# A nanobody against ClpS

The target is the ATP-dependent Clp protease adapter protein ClpS from an unclassified Pseudanabaena: MSTETIERTSTVRKIAPRYRVLLHNDEYNSMEHVVETLMQVVNGLTQPQAVDIMMEAHTNGCALVITCVMEHAEFYCEGLQSKGLTSTIEPES

The starting nanobody, numbered sequentially like the target, is: QVQLQESGGGLVQAGGSLRLSCAASGRTFSLLGMGWFRQAPGKEREFVAAVAWESGSTYYADSVKGRFTISRDNAKNTVFLQMNSLKPEDTAVYYCAGFTPSSSGPISNPFDYWGKGTQVTVSS

Folding the sequences together gives this model.
Amino acid sequence: MSTETIERTSTVRKIAPRYRVLLHNDEYNSMEHVVETLMQVVNGLTQPQAVDIMMEAHTNGCALVITCVMEHAEFYCEGLQSKGLTSTIEPES
Amino acid sequence: QVQLQESGGGLVQAGGSLRLSCAASGRTFSLLGMGWFRQAPGKEREFVAAVAWESGSTYYADSVKGRFTISRDNAKNTVFLQMNSLKPEDTAVYYCAGFTPSSSGPISNPFDYWGKGTQVTVSS
Repeated sequence: MSTETIERTSTVRKIAPRYRVLLHNDEYNSMEHVVETLMQVVNGLTQPQAVDIMMEAHTNGCALVITCVMEHAEFYCEGLQSKGLTSTIEPES
Repeated sequence: QVQLQESGGGLVQAGGSLRLSCAASGRTFSLLGMGWFRQAPGKEREFVAAVAWESGSTYYADSVKGRFTISRDNAKNTVFLQMNSLKPEDTAVYYCAGFTPSSSGPISNPFDYWGKGTQVTVSS
């Protein structure tokens, strides 16, 4: 049995850090290109999900695309950037 | 091709309410979203609210959050903008707008289809 407290244990199984992949608003890339690119780079995103991500970026300046482990987040961010989109990653917390 | 027609504009006292409607016709099955923009004299057109068609998710500019509500009817061809707690700064021409999978506008302005606008005037 493991418990996590400062006083009780020094052995806690580490969970791989998760990162948020963000899409930022821009004045250059068409909605068509953005939606298409999101679906191509992030396999499994549906058109309604890509539209919601695009609308969030439009409205609030940036949108969460996906939360995942570091290696996947870097892959997605680089994929979006390679297609001309503005994307960054940040720690989940 | 999608045609958009606004209605419901008018004059209202500050603190009052107004409901705008936008009816879509034509090839409406291609719509991915609809929304509202507004333009006051001498200012740039600004985003107000939108609804994504399939998900039903709604989006609002910070200046109207908590006061305006966008919705769509059961027939799916009309969106409404309920405007409550109106302020003189809400005075503008309000435009209905829409976008489709082939829309070429950038993320900052993705809407390709526009109505002619309806005037909303909020008196103090």

All structures, and all judgments of whether binding rises, falls or holds, are computed rather than measured.

## CDR3 and CDR2

The first variant makes Ser104→Tyr in the binder's CDR3, where the serine grazes target Ser30. For binding, this is predicted to be detrimental, so the starting design remains the current lead. Tyrosine only brushes target Ser30 and Glu32, and its ring probably buries too little surface to be useful.

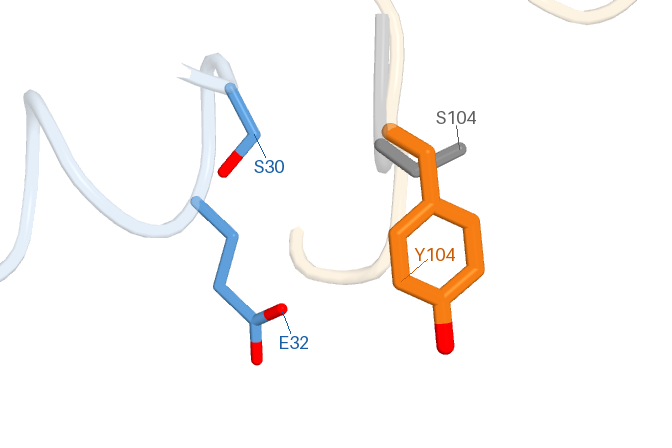
Ser104→Tyr near target Ser30 and Glu32, with the old side chain gray, the new one orange and target residues blue. In every panel, a dashed line is a polar contact in that particular model; only those that persist from model to model count as bonds in the text.

Next comes Glu54→Phe + Tyr59→Ala + Ser103→Asn + Ile107→His. Binder Glu54 touches target Pro48, Tyr59 hydrogen-bonds to target Asp52, and Ser103 pairs backbones with target Glu32. Ile107 nestles among target Asn25, Val34, Met54, Ala57 and His58. This variant is predicted to bind far less strongly than the current lead, and has no reliable pose. Removing the tyrosine ring and putting polar histidine in a largely hydrophobic site are both plausible causes.

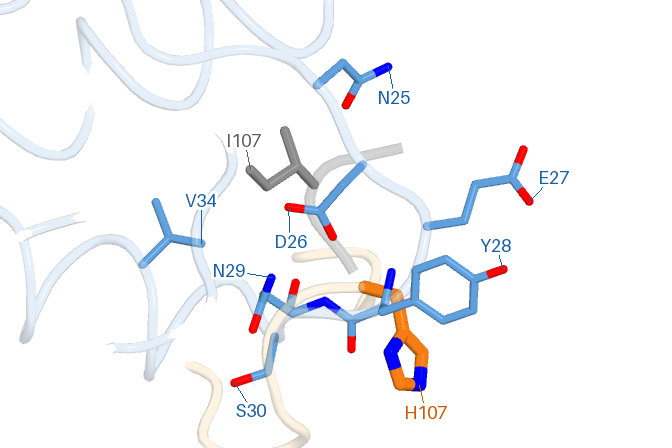
Ile107→His, overlaid on the earlier pose, with target residues Asn25 through Ser30 and Val34.

In Ser57→Pro + Ser104→Thr + Gly105→Ala + Ser108→Gly, binder Ser57 and Ser104 lightly touch target Asp52 and Ser30, respectively. Gly105 makes a backbone hydrogen bond with target Met31, as Ser108 does with target Asn25, Asp26 and His58. Owing to these substitutions, the modeled complex weakens greatly and its arrangement becomes uncertain. Introducing proline and glycine may disturb the loop shapes.

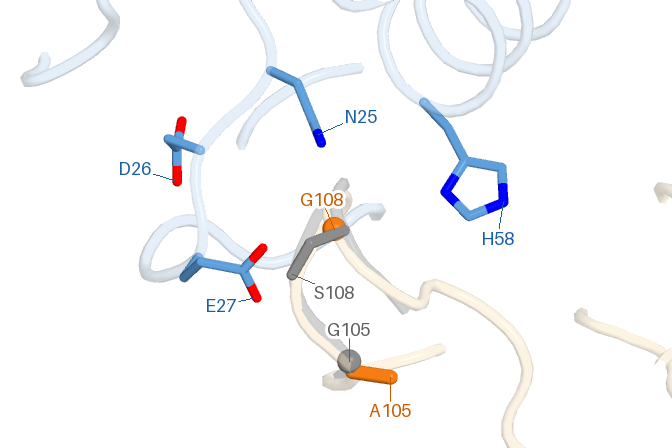
Ser108→Gly and Gly105→Ala with target Asn25, Asp26, Glu27 and His58.

Gly105→Lys changes only the binder residue paired with the backbone of target Met31. The model suggests that it tightens binding, and the variant becomes the current lead. The backbone bond survives, binder Ser103 and Ile107 gain contact with target Met31, and Ile107 loses its packing against target Ala57 and His58. Lysine finds no new partner, so it may help by restricting the loop or complementing the nearby acidic surface.

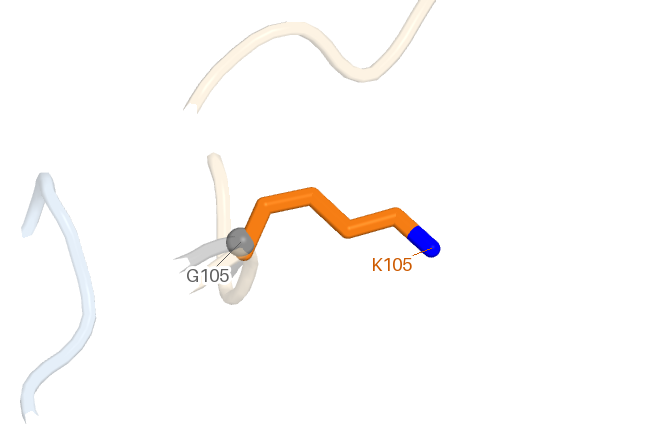
Gly105→Lys, with no target residue close enough to be drawn.

Ser102→Asp + Ser103→Asn + Pro106→Ser + Ile107→Met alters much of CDR3. Binder Ser102 skims target Glu32, Ser103 contacts target Met31 and Glu32, Pro106 rests against target Glu27 and Tyr28, and Ile107 fills its pocket. The combination is predicted to be severely detrimental. Asp102 has no consistent partner, the other new residues make only glancing contact, and the backbone bonds at 103 and 107 disappear. The loop seems to slip from its seat.

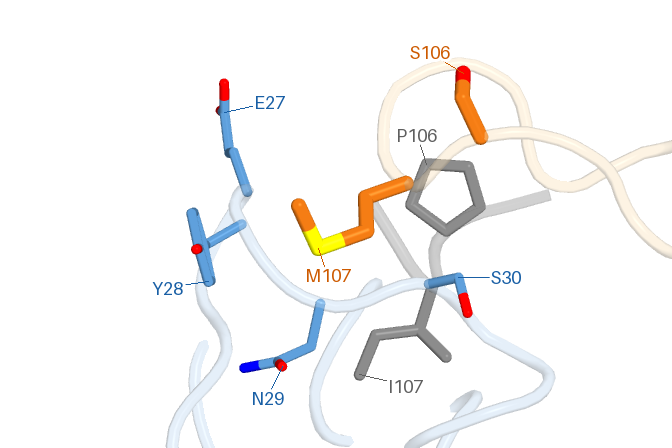
Ile107→Met and Pro106→Ser with target Glu27, Tyr28, Asn29 and Ser30, the old binder overlaid on the new pose.

## The target's methionine patch

The next variant is Glu54→Arg + Phe99→Thr + Ser104→Leu + Ile107→Val. Binder Phe99 covers target Met31, Val51, Met54 and Met55, with Ile107 sharing both Met31 and Met54; Glu54 and Ser104 meet target Pro48 and Ser30. Predicted binding falls far below that of the current lead, and no dependable pose emerges. Shrinking both Phe99 and Ile107 probably leaves the hydrophobic patch poorly covered.

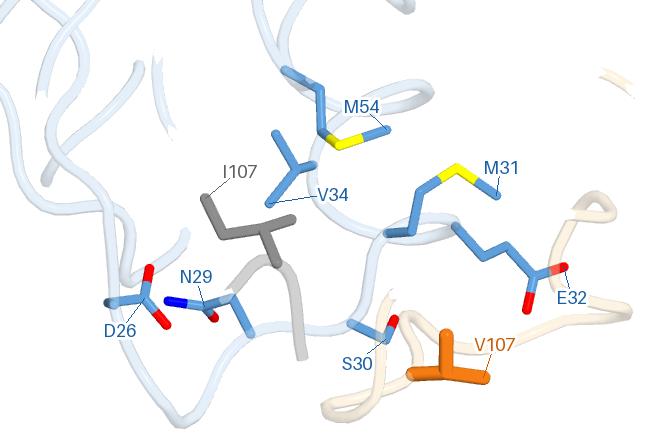
Ile107→Val, overlaid on the earlier pose, with target residues including Met31, Val34 and Met54.

Leu32→Ala + Phe99→Tyr + Ser103→Ile + Phe111→Leu concerns the same patch. Binder Leu32, Phe99 and Ser103 all touch target Met31, while Phe111 grazes target Met55 and His58. With these substitutions the complex is expected to weaken sharply, and the binder cannot be placed with confidence. Disrupted packing around target Met31 is a reasonable guess, though no single substitution can be blamed.

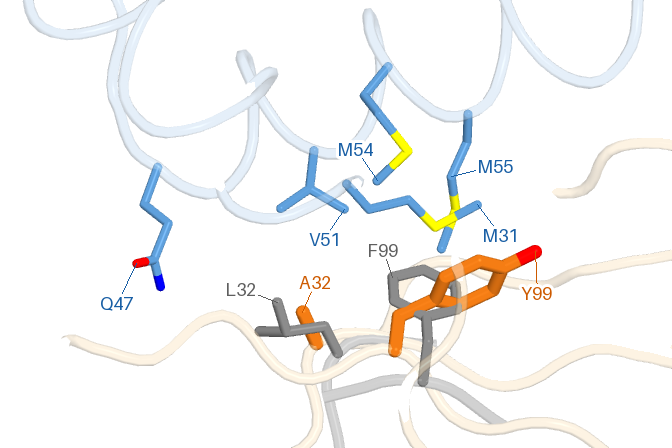
Phe99→Tyr and Leu32→Ala with target Met31, Gln47, Val51, Met54 and Met55.

Phe99→Tyr + Ser103→Gly changes just the ring covering the patch and the serine paired with target Glu32. Modeling suggests that this loosens binding greatly. Tyr99 keeps target Met31 and Met55 but loses Val51 and Met54. Gly103 loses the backbone bond, and binder Pro110 leaves target Met31. A hydroxyl may fit poorly on this nonpolar surface, while glycine may make the loop too flexible.

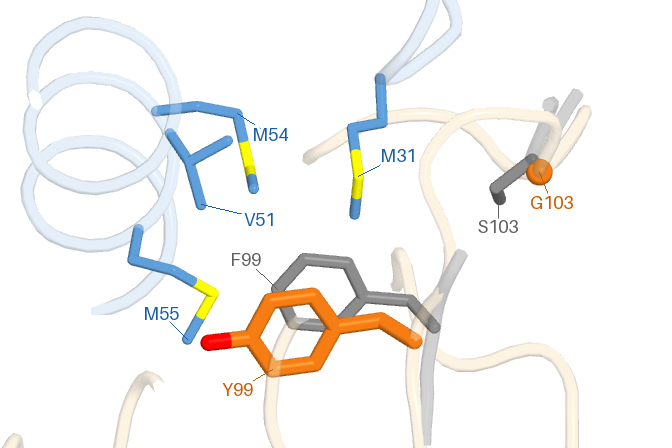
Phe99→Tyr and Ser103→Gly with target Met31, Val51, Met54 and Met55.

## CDR3 beside the target's loop

Pro106→Ile replaces the binder proline lying against target Glu27 and Tyr28. The predicted effect is strongly detrimental, with no trustworthy pose. Since isoleucine is also nonpolar, proline's value probably lies in its compact ring and its restraint of the backbone.

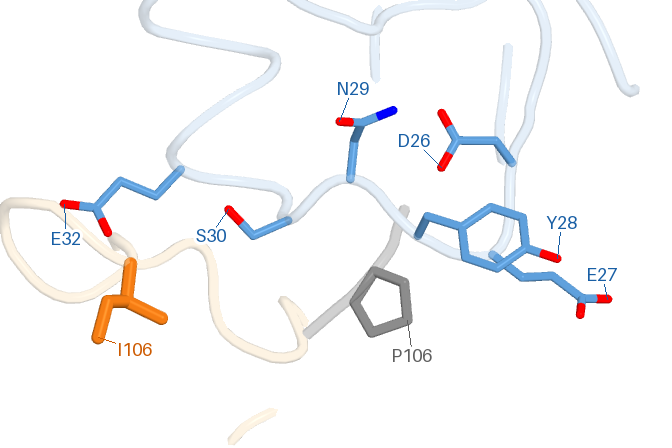
Pro106→Ile, overlaid on the earlier pose, with target residues Asp26 through Ser30 and Glu32.

Asn109→Trp enlarges a binder residue that only skims target His58. The variant is predicted to bind much less strongly than the current lead, and its position on the target is unresolved. The slight original contact does not explain this, but the large indole may crowd the interface or reshape CDR3.

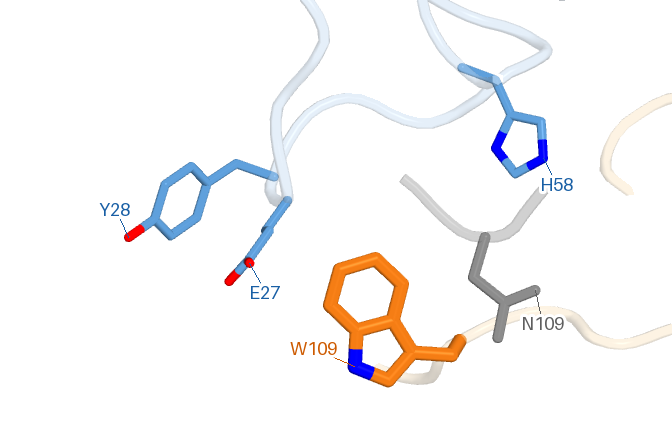
Asn109→Trp, overlaid on the earlier pose, with target Glu27, Tyr28 and His58.

## The target helix from Asp52 to Thr59

In Tyr59→Lys + Phe99→Leu + Ser102→Asp + Ile107→Tyr, binder Tyr59 starts out bonded to target Asp52 and lying across Met55, Glu56 and Thr59 on that helix. Phe99 and Ile107 cover the methionine patch, and Ser102 brushes target Glu32. The computed complex weakens drastically and yields no credible pose. Changing the shapes of several well-packed side chains at once probably spoils the fit.

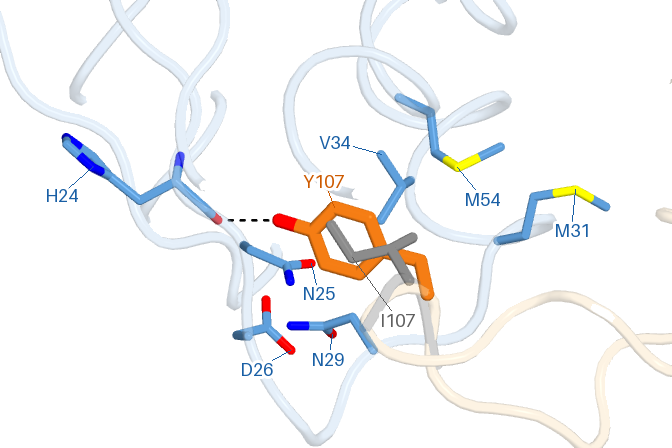
Ile107→Tyr with target residues including Asn25, Met31, Val34 and Met54.

Tyr59→Trp + Ser102→Asp + Ser104→Thr + Phe111→Tyr again replaces the binder tyrosine on that helix. The two serines lightly touch target Glu32 and Ser30, and Phe111 grazes target Met55 and His58. The model suggests tighter binding, and all four substitutions pass into the current lead.

Trp59 gives up the hydrogen bonds to target Asp52, but spreads over Asp52, Met55, Glu56 and Thr59 and bonds to Glu56. Binder Tyr111 both presses against and hydrogen-bonds to target His58, while Asp102 and Thr104 stay peripheral. The aromatics, each pairing a broad ring with a polar group, are the likeliest contributors, though neither is tested alone.

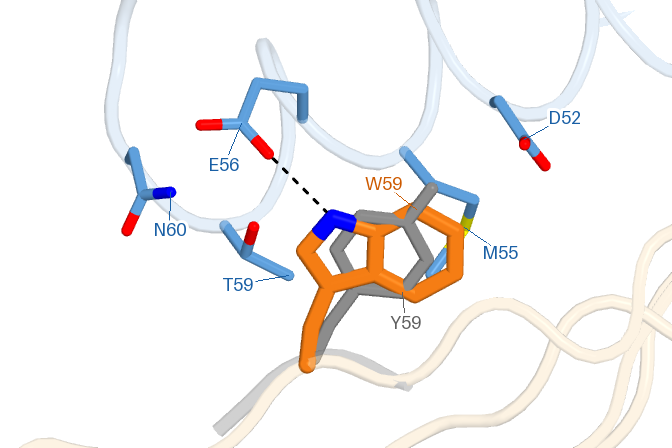
Tyr59→Trp with target Asp52, Met55, Glu56, Thr59 and Asn60.

Next is Thr58→Ala + Trp59→Tyr + Pro106→Ser + Ile107→Met. Binder Thr58 has no consistent target contact, Trp59 lies on the helix, Pro106 meets target Glu27 and Tyr28, and Ile107 occupies its pocket. The set is predicted to be detrimental. Tyr59 trades the bond to target Glu56 for one to the Asp52 backbone, and Ser106 loses target Tyr28. Met107 keeps its backbone bonds and reaches target Leu23 and Asp26, but leaves Met31. Binder Ser108 and Tyr111 also lose interactions with target His58, so the longer reach may come at the neighbors' expense.

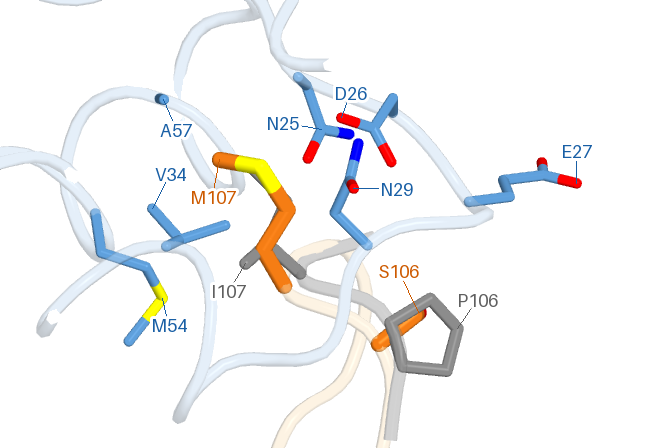
Ile107→Met and Pro106→Ser with target residues including Asn25, Glu27, Val34 and Met54.

Pro110→Tyr replaces a binder proline tucked against target Met31, Met54 and His58. Predicted binding is far weaker than in the current lead. Tyrosine adds a hydrogen bond to the backbone of target Asp26 but loses Met31. Binder Ser103 and Lys105 also lose their interactions with target Met31, and Leu32 leaves target Val51. The larger ring seems to displace the surrounding contacts.

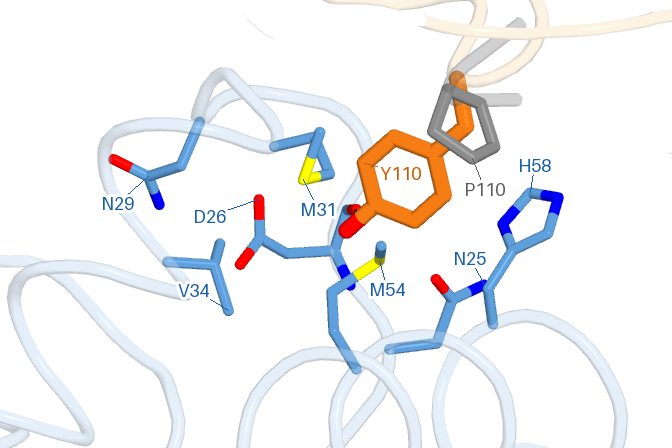
Pro110→Tyr with target residues including Asp26, Met31, Met54 and His58.

Pro106→Ser + Tyr111→Phe changes the binder's partners for target Glu27 and Tyr28, and for target His58. Owing to this pair, the modeled complex weakens greatly. Ser106 retains only target Glu27, and Phe111 shifts from target His58 to Met55. Lost rigidity and the missing hydroxyl may both contribute. The contacts do not explain why the drop exceeds that of the previous Ser106 variant.

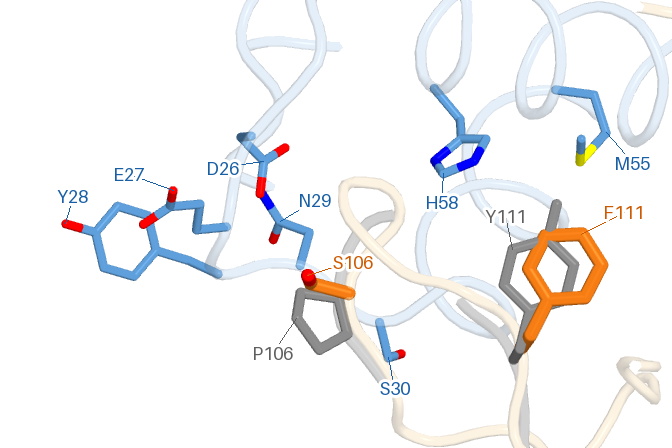
Pro106→Ser and Tyr111→Phe with target residues including Glu27, Tyr28, Met55 and His58.

## Around target Met31 and Met55

Pro101→Val replaces a binder proline in light contact with target Met31 and Glu32. The model suggests that binding is essentially unchanged, and the current lead is retained. Valine keeps those contacts and also brushes target Gln47. Binder Tyr111 loses its hydrogen bond to target His58, which suggests that this bond is not indispensable.

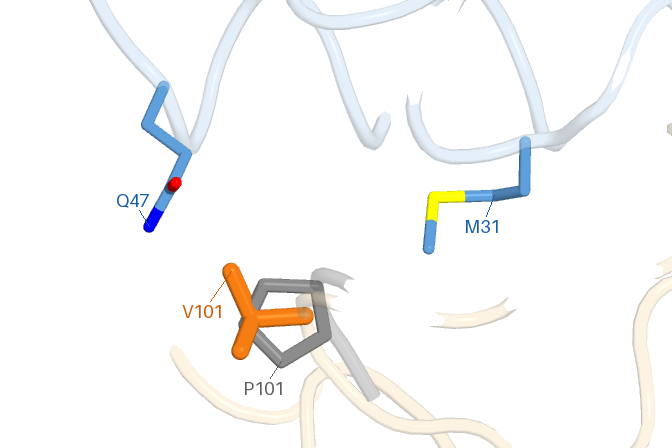
Pro101→Val with target Met31 and Gln47.

Gly33→Ala + Trp53→Ile alters CDR1 and CDR2 residues that have no consistent target contact. The pair is predicted to be beneficial and is carried into the current lead. Ala33 just reaches target Met55, while Ile53 remains out of contact. Binder Ile107 gains target Asp26, Pro106 loses target Tyr28, and Ser108 loses a hydrogen bond to the Asp26 backbone. These shifts do not clearly explain the gain, which may come from packing within the nanobody.

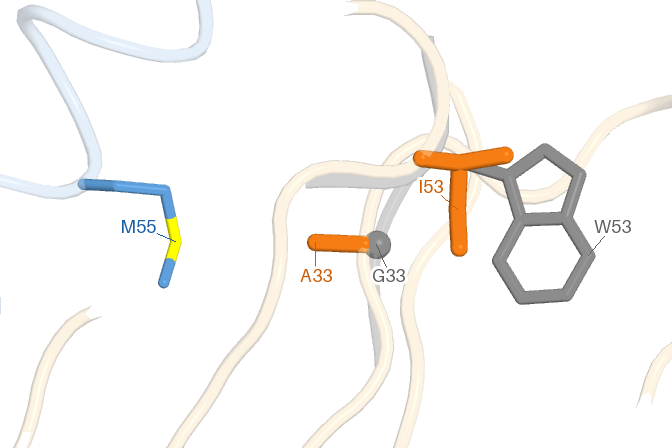
Gly33→Ala and Trp53→Ile with target Met55.

Ser103→Ala removes the hydroxyl from a binder residue that touches target Met31 and pairs backbones with target Glu32. The variant is predicted to bind far less strongly than the current lead. Alanine still touches target Met31, but the backbone bond vanishes, binder Pro110 leaves Met31, and Ile107 leaves target Asp26. Gains elsewhere, including binder Pro106 returning to target Tyr28, do not compensate. The hydroxyl probably supports the loop shape that allows the backbone to pair.

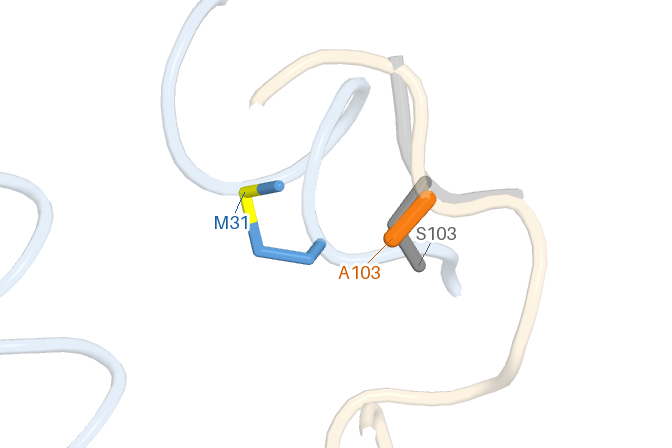
Ser103→Ala with target Met31.

## What ClpS asks of a binder

The best design carries Gly33→Ala + Trp53→Ile + Tyr59→Trp + Ser102→Asp + Ser104→Thr + Gly105→Lys + Phe111→Tyr. It has a confidently modeled interface and is predicted to bind far better than the starting nanobody.

Its sequence is: QVQLQESGGGLVQAGGSLRLSCAASGRTFSLLAMGWFRQAPGKEREFVAAVAIESGSTWYADSVKGRFTISRDNAKNTVFLQMNSLKPEDTAVYYCAGFTPDSTKPISNPYDYWGKGTQVTVSS

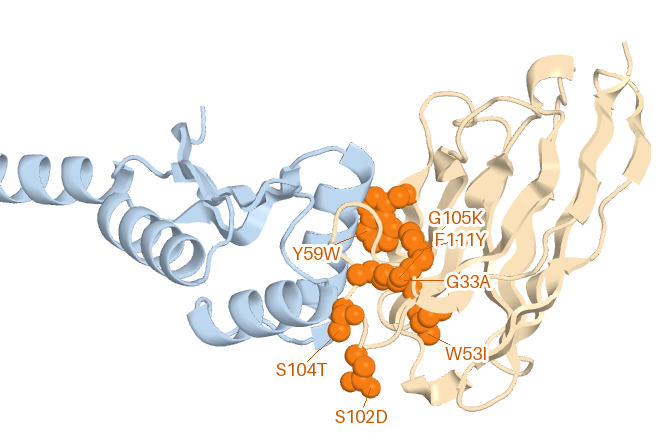
The final complex, with the target pale blue, the binder pale orange and side chains that differ from the start as orange spheres.

The predictions favor closely fitting nonpolar side chains over target Met31, Val34, Val51, Met54 and Met55, supplied by binder Leu32, Phe99, Ile107 and Pro110. Every variant replacing one of these fares worse, although only Pro110 is changed alone.

They also favor a CDR3 shaped for backbone hydrogen bonding. Binder Ser103, Lys105, Ile107 and Ser108 pair with target Glu32, Met31, Asn29 and Asp26, respectively, with Ser103 and Pro106 apparently maintaining that shape. Along the target helix, the preferred design has aromatics that can hydrogen-bond: binder Trp59 at target Glu56 and Tyr111 at target His58. Binder Ser55 and Ser57 provide small polar partners for target Asp52.

Binder position 101 tolerates valine, and Asp102 is of unproven value, since it sits near the like charge of target Glu32. The predictions argue against large aromatics at binder positions 104, 109 and 110, against replacing Pro106 or Ser103, and against gaining a new contact at the cost of the loop's existing fit.